Client: How does a nanobody grip a mostly helical site where nonpolar side chains sit close to an aspartate and an arginine, beside a loop carrying cysteine and proline? That is the problem posed by the sulfurtransferase TusA.

The target sequence is: MSMQVAKTLDLKGLSCPLPIVKTAQAIKELASGQLIEALATDPGSVADFNAWCRSTGNELVEQTEQDGVFRFVIRKK

The starting nanobody is: QVQLVESGGGLVQTGGSLRLSCAASGRTSSIYAAGWFRQAPGKEREFVSSIILSYDILFYANSVKGRFTISRDNAKNTVYLQMNSLKAEDTAVYYCAARDEKEGSVAAARYYEYWGQGTQVTVSS

Predicted structure:
Amino acid sequence: MSMQVAKTLDLKGLSCPLPIVKTAQAIKELASGQLIEALATDPGSVADFNAWCRSTGNELVEQTEQDGVFRFVIRKK
Amino acid sequence: QVQLVESGGGLVQTGGSLRLSCAASGRTSSIYAAGWFRQAPGKEREFVSSIILSYDILFYANSVKGRFTISRDNAKNTVYLQMNSLKAEDTAVYYCAARDEKEGSVAAARYYEYWGQGTQVTVSS
């Protein structure tokens, strides 16, 4: 089963909580069930994205880290 | 120069509800985010919930998801924490916190400049 990301956000270099602010704004454009991918470098993004997904009901379907880049794949509720 | 005063703590039975209030005074127009932290005896202070005020973006710790709700009343410069389905592990001193600083994780206590004195919440069976 393949996952298709509807939108990818390049949030590298942005300080927390700006990655969340921009993701929250962008996800409004998606339909329920669609995926958004966020790429961030501030380590605080891990806590912020997890806490934000709990508040919205958006599902954090993937969270990985490679070479200092945190990748979040979030399904819009 | 921001002062925060918590209220609404108390003793409640398991499964019960409480609503905490945090009234802000002083130079409140500069506050970027506000939230709640708690500390139980012998434990480190932990994040509970926060809100970025201008965007109405809410954040919850995993331990309170689905049971607690943060909200605010801008006209009263007050932030609330509605706590439902309380458990013994929710027993702690609850602190309201606020920050002018825009940079830093909203879940990390070190980025909050202003703190209330705390209100005790005790959940008994």

Consultant: It has to cover the nonpolar surface while leaving the polar groups with partners or water. All structures and outcomes here are computed predictions, untested by experiment. Numbering is sequential along each chain, with no antibody scheme.

At the start, binder Y32 in CDR1 and I52 in CDR2 rest against target P17. Binder Y55, I57 and F59 cover the helices, while L58 and framework Y60 make hydrogen bonds through their backbones. CDR3 reaches the target's S15 to P17 loop and D48.

Client: What happens with I52Y, which replaces the isoleucine lying against target P17?

Consultant: Predicted binding is far weaker, and the variant has no reliable placement on the target. Tyrosine is probably too long for the space beside the proline. The binder keeps I52.

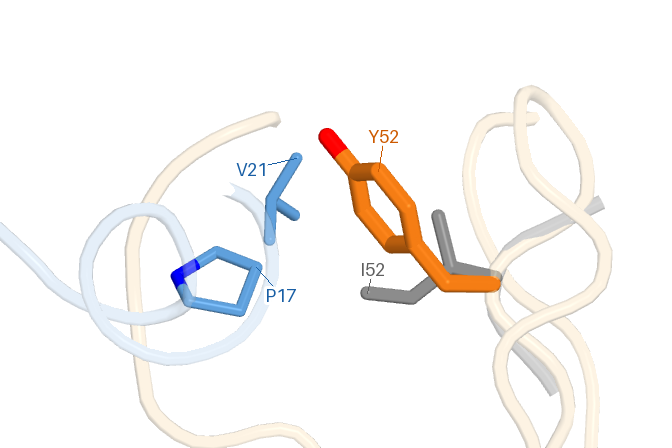
I52Y is shown near target P17 and V21, with the old side chain gray, the new one orange and target residues blue. The close-ups each come from a single predicted structure, whose polar contacts are dashed; the text goes by what most predictions agree on, which may be fewer bonds.

Client: And E101L? That CDR3 glutamate has no lasting contact with the target.

Consultant: It ranks better, so this becomes the best design so far. Leucine makes no lasting contact either, which leaves the gain unexplained by the interface. Removing a charge or changing how the loop folds might contribute.

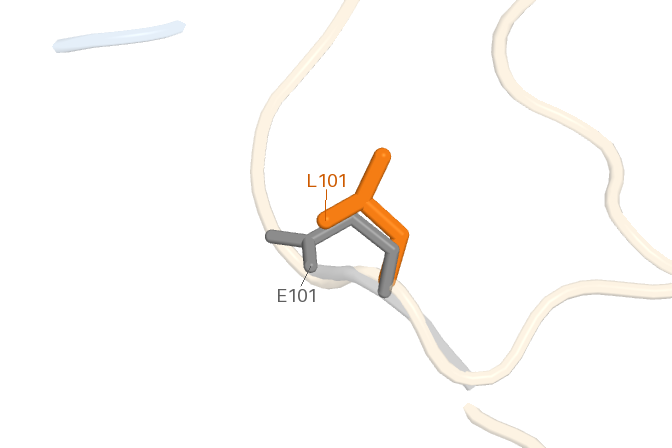
E101L is shown, with no target residue near enough to draw.

Client: With L101 in place, what about F59M? The CDR2 phenylalanine sits against target I20, A51 and W52.

Consultant: The modelled interface deteriorates sharply. Methionine still reaches target A51 and W52 but loses I20, and binder Y60 stops leaning on target R54. A slim, flexible chain probably fills this hydrophobic spot less well than a flat ring, so F59 stays.

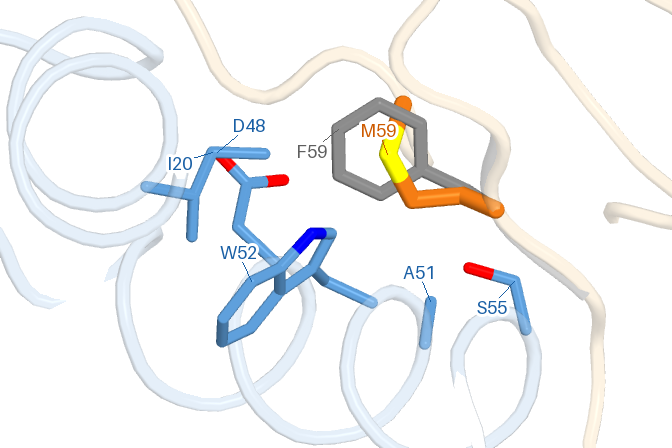
F59M is shown among target I20, D48, A51, W52 and S55.

Client: How does F59W fare at that same patch of target I20, A51 and W52?

Consultant: It ranks far worse than the best design so far, and no dependable binding arrangement emerges. Aromatic character alone seems insufficient, perhaps because tryptophan's double ring is too large for the space.

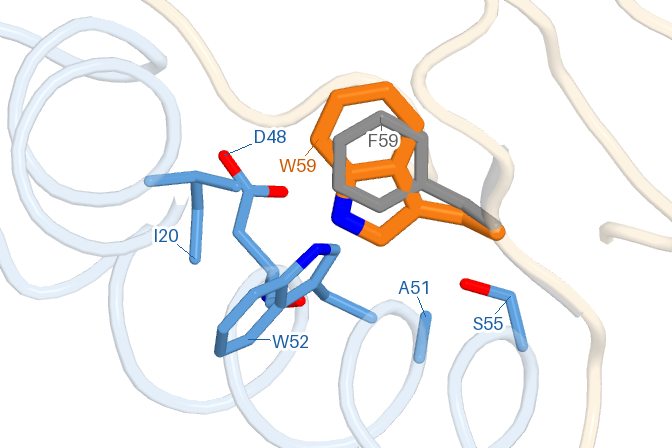
F59W is laid onto the earlier design's pose beside target I20, D48, A51, W52 and S55.

Client: Suppose Y55D and K102R come together. Binder Y55 lies on target V21, while K102 in CDR3 only grazes target C16 and P17.

Consultant: That variant is expected to be a weaker binder, and neither swap is kept. Aspartate hardly reaches V21, and arginine stays as marginal as lysine. Trading a ring for a short charged group beside valine is a plausible cost, but the two effects are not separated.

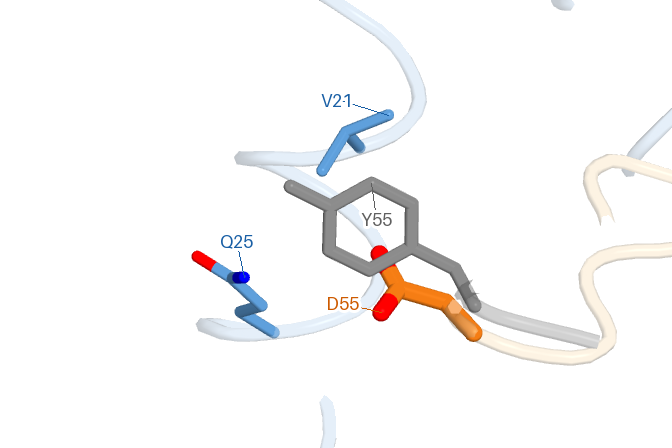
Y55D is shown beside target V21 and Q25.

Client: What of L58V, in CDR2? The leucine's backbone hydrogen-bonds to target S55.

Consultant: It underperforms badly in silico, so L58 remains. Valine preserves the hydrogen bond and even adds packing against S55, so the contacts do not explain the loss. Branching close to the backbone might strain the local conformation.

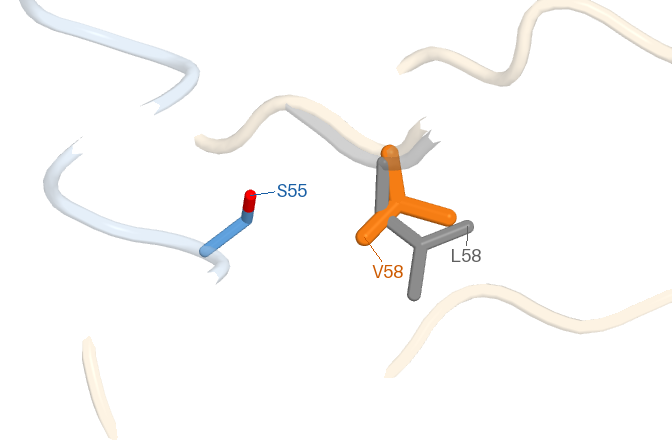
L58V is shown next to target S55.

Client: And F59S, putting serine where the ring meets target I20, A51 and W52?

Consultant: Predicted binding is much weaker, with the nanobody's position left uncertain. A small hydroxyl-bearing side chain presumably cannot span those three residues or shield them from water.

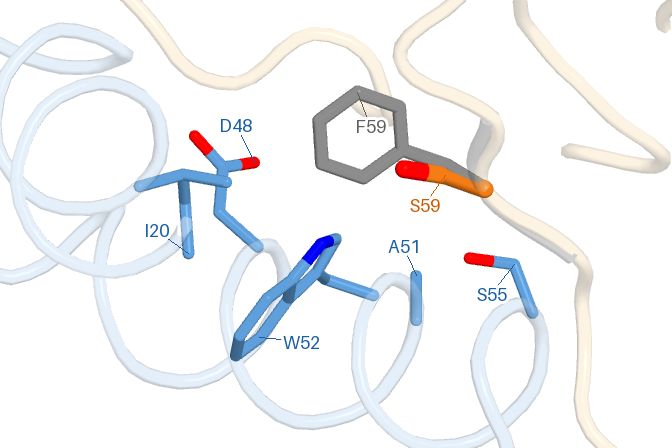
F59S is overlaid on the earlier design's pose with target I20, D48, A51, W52 and S55.

Client: What about F59G with R99Y? Binder F59 covers that same patch, and R99 in CDR3 just brushes target P17.

Consultant: The pair ranks far worse and is dropped. There is no trustworthy complex from which to read contacts. Glycine removes the ring and loosens the backbone, which could be enough given the other swaps at 59, but the share due to R99Y is unknown.

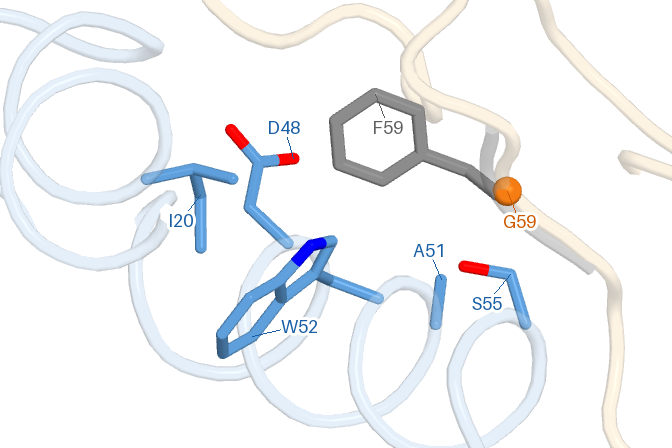
F59G is placed on the earlier design's pose near target I20, D48, A51, W52 and S55.

Client: In CDR3, V106 touches target P17 and hydrogen-bonds through its backbone to target D48. What does V106H do?

Consultant: It is expected to be a much weaker binder, and it finds no convincing fit. The larger, more polar histidine may sit poorly against proline and pull the backbone away from D48. V106 is retained.

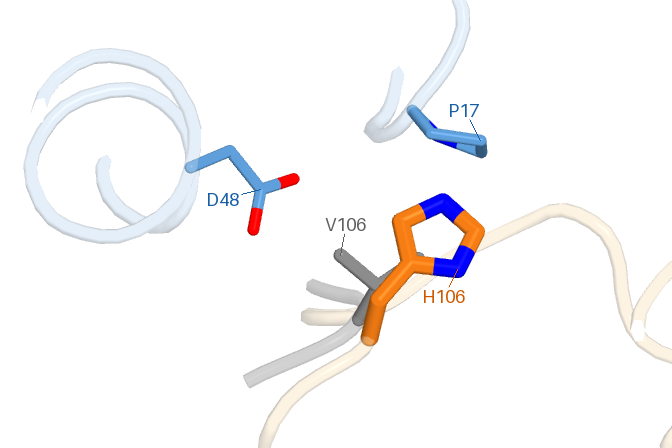
V106H is shown with target P17 and D48.

Client: How about Y55S alone, changing the binder tyrosine that covers target V21?

Consultant: It underperforms the best design so far in silico. Serine holds no consistent contact with the target, suggesting that the ring's cover of V21 is useful. The penalty is smaller than for the swaps at 59, but Y55 stays.

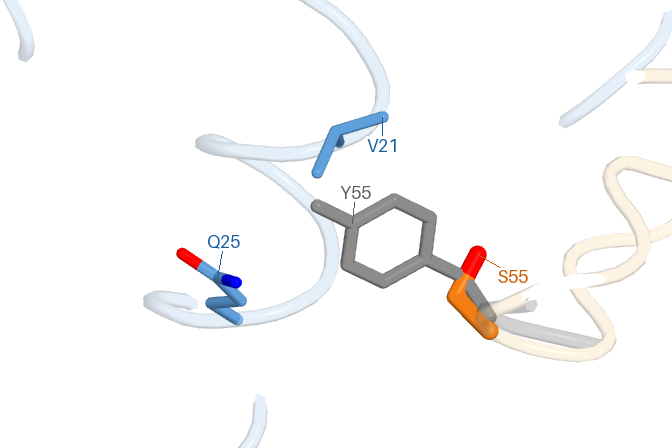
Y55S is shown near target V21 and Q25.

Client: And F59R, with arginine replacing the ring against target I20, A51 and W52?

Consultant: This ranks far worse, with no well-defined binding mode. Although target D48 is nearby, burying a charge among nonpolar side chains probably costs more than any salt bridge could repay.

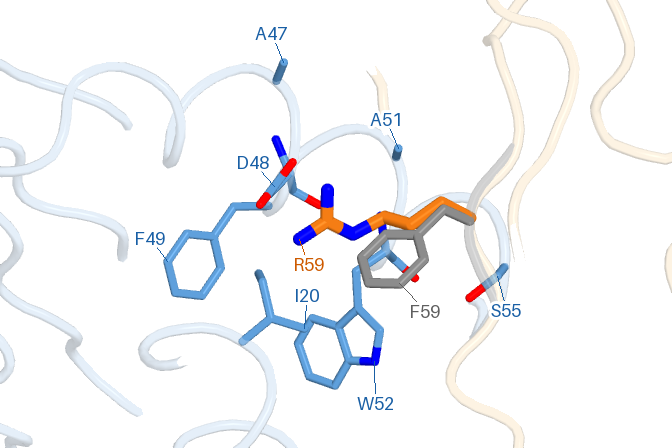
F59R is superimposed on the earlier design's pose with target I20, A47, D48, F49, A51, W52 and S55.

Client: What happens with E103A plus G104T? Binder E103 rests on target S15, and G104 shares a backbone-to-backbone hydrogen bond with target C16.

Consultant: Predicted binding is far weaker, so both original residues stay. The complex is too uncertain to assign contacts. Threonine may obstruct the close approach of the two backbones, though this variant cannot apportion the loss between the swaps.

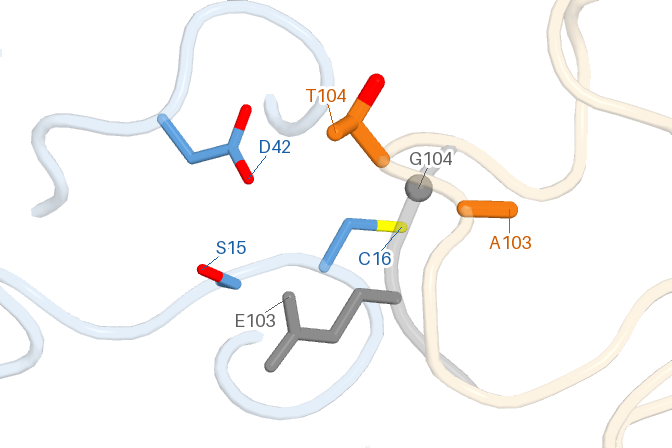
G104T and E103A are shown with target S15, C16 and D42.

Client: Then G104S by itself, at the glycine bonded to target C16?

Consultant: It also ranks far worse and lacks a reliable placement. Here the loss belongs to position 104, where even a small side chain is costly. Glycine probably allows a tight approach or a backbone bend that other residues resist.

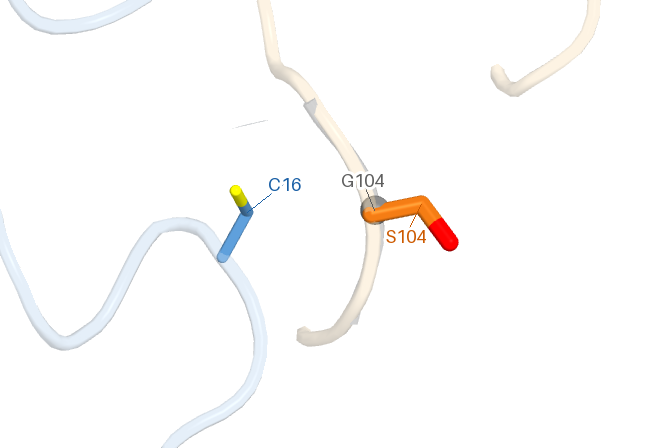
G104S is shown beside target C16.

Client: What about A107V? This CDR3 alanine only skims target A47 and D48.

Consultant: The modelled interface improves, and V107 joins L101 in the best design so far. Valine now packs against target A47. Its additional nonpolar bulk probably closes a small gap next to the helix.

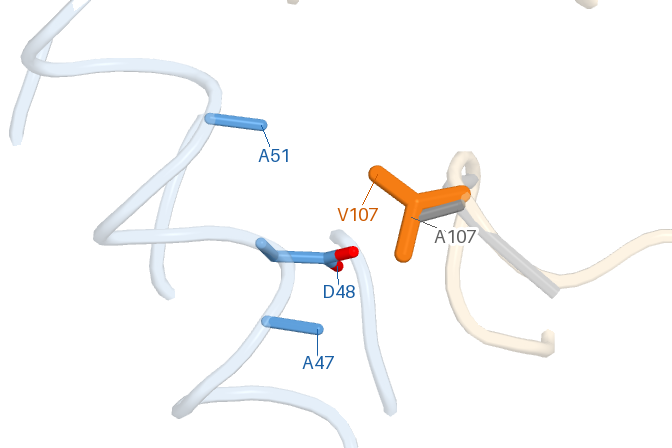
A107V is shown with target A47, D48 and A51.

Client: From there, how do F59N and G104M fare together? Binder F59 now contacts target I20, D48, A51 and W52, and G104 still bonds to target C16.

Consultant: The variant underperforms heavily in silico and is set aside, with no credible docking to inspect. Asparagine probably covers the hydrophobic patch poorly, and methionine may crowd the loop. Both ideas fit the single swaps at these positions, but neither is isolated here.

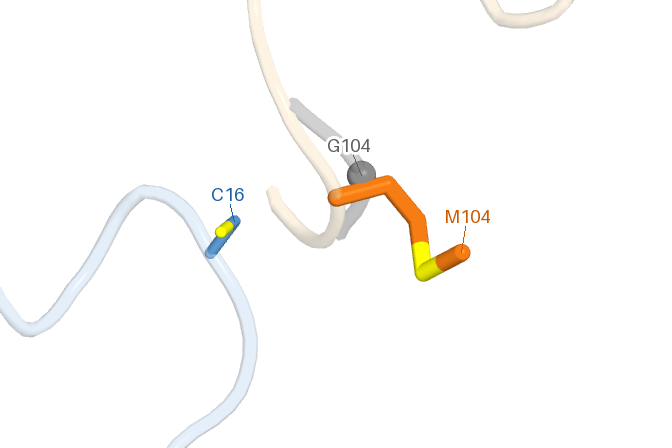
G104M is laid onto the earlier design's pose next to target C16.

Client: And I57L with A109G? Binder I57 lies against target V21 and A24, whereas A109 in CDR3 has no persistent target contact.

Consultant: This is expected to be a stronger binder, and both swaps enter the best design so far. Leucine touches the same two residues, and glycine gains no steady partner, so the contacts offer no clear explanation. Leucine might fit the helix more comfortably, or glycine might relax CDR3, but neither can take the credit alone.

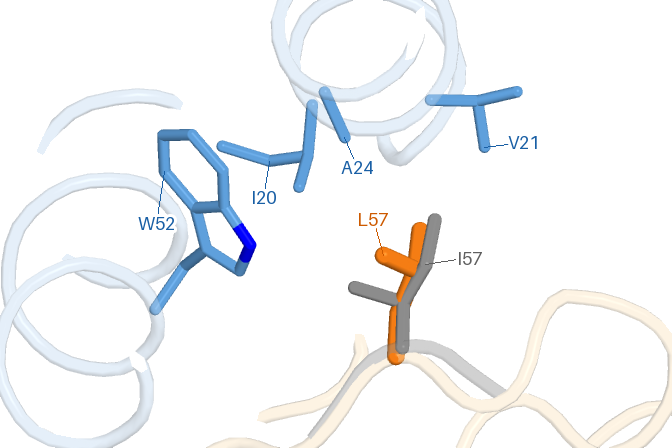
I57L is shown among target I20, V21, A24 and W52.

Client: What does E103K do, reversing the charge of the residue that rests on target S15?

Consultant: Predicted binding is essentially unchanged, and E103 is kept. Lysine also lies against S15, which suggests that this contact depends little on the sign of the charge.

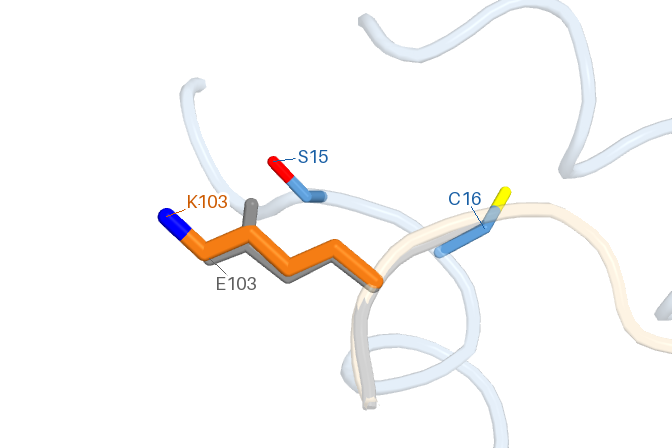
E103K is shown near target S15 and C16.

Client: Which design comes out best overall?

Consultant: The one carrying I57L, E101L, A107V and A109G. It ranks far better than the starting nanobody, and its interface is predicted with confidence.

Its sequence is: QVQLVESGGGLVQTGGSLRLSCAASGRTSSIYAAGWFRQAPGKEREFVSSIILSYDLLFYANSVKGRFTISRDNAKNTVYLQMNSLKAEDTAVYYCAARDLKEGSVVAGRYYEYWGQGTQVTVSS

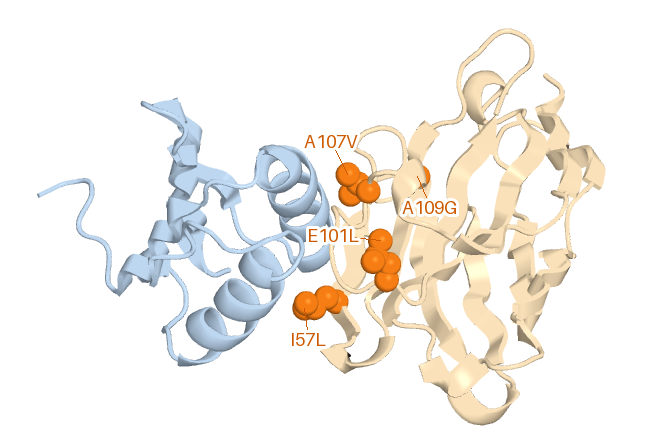
The whole final complex is shown with the target pale blue, the binder pale orange and the side chains that differ from the start as orange spheres.

Client: So what does this target want from a binder?

Consultant: The predictions favor closely fitted nonpolar side chains on the helices. Binder position 59 prefers phenylalanine against target I20, A51 and W52 over every alternative tried. Nearby, binder Y55 covers target V21, L57 meets target V21 and A24, and valine at 107 reaches target A47 better than alanine does.

At the target's loop, they favor compact branched residues, binder I52 and V106, against P17, and glycine at 104 for the backbone bond to C16. Binder position 103 accepts glutamate or lysine. Leucine is preferred to valine at 58 and to glutamate at 101, for reasons the contacts do not reveal.

The modelled interface also retains hydrogen bonds from binder L58 to target S55, from Y60 to target A51 and R54, and from S105 and V106 to target D48. Binder Y32 rests on target P17, and N62 and K65 on target R54, though no swap tests those three, Y60 or S105.

On the binder, the predictions argue against replacing F59, putting rings at 52 or 106, adding a side chain at 104, or shrinking Y55 to a small polar residue.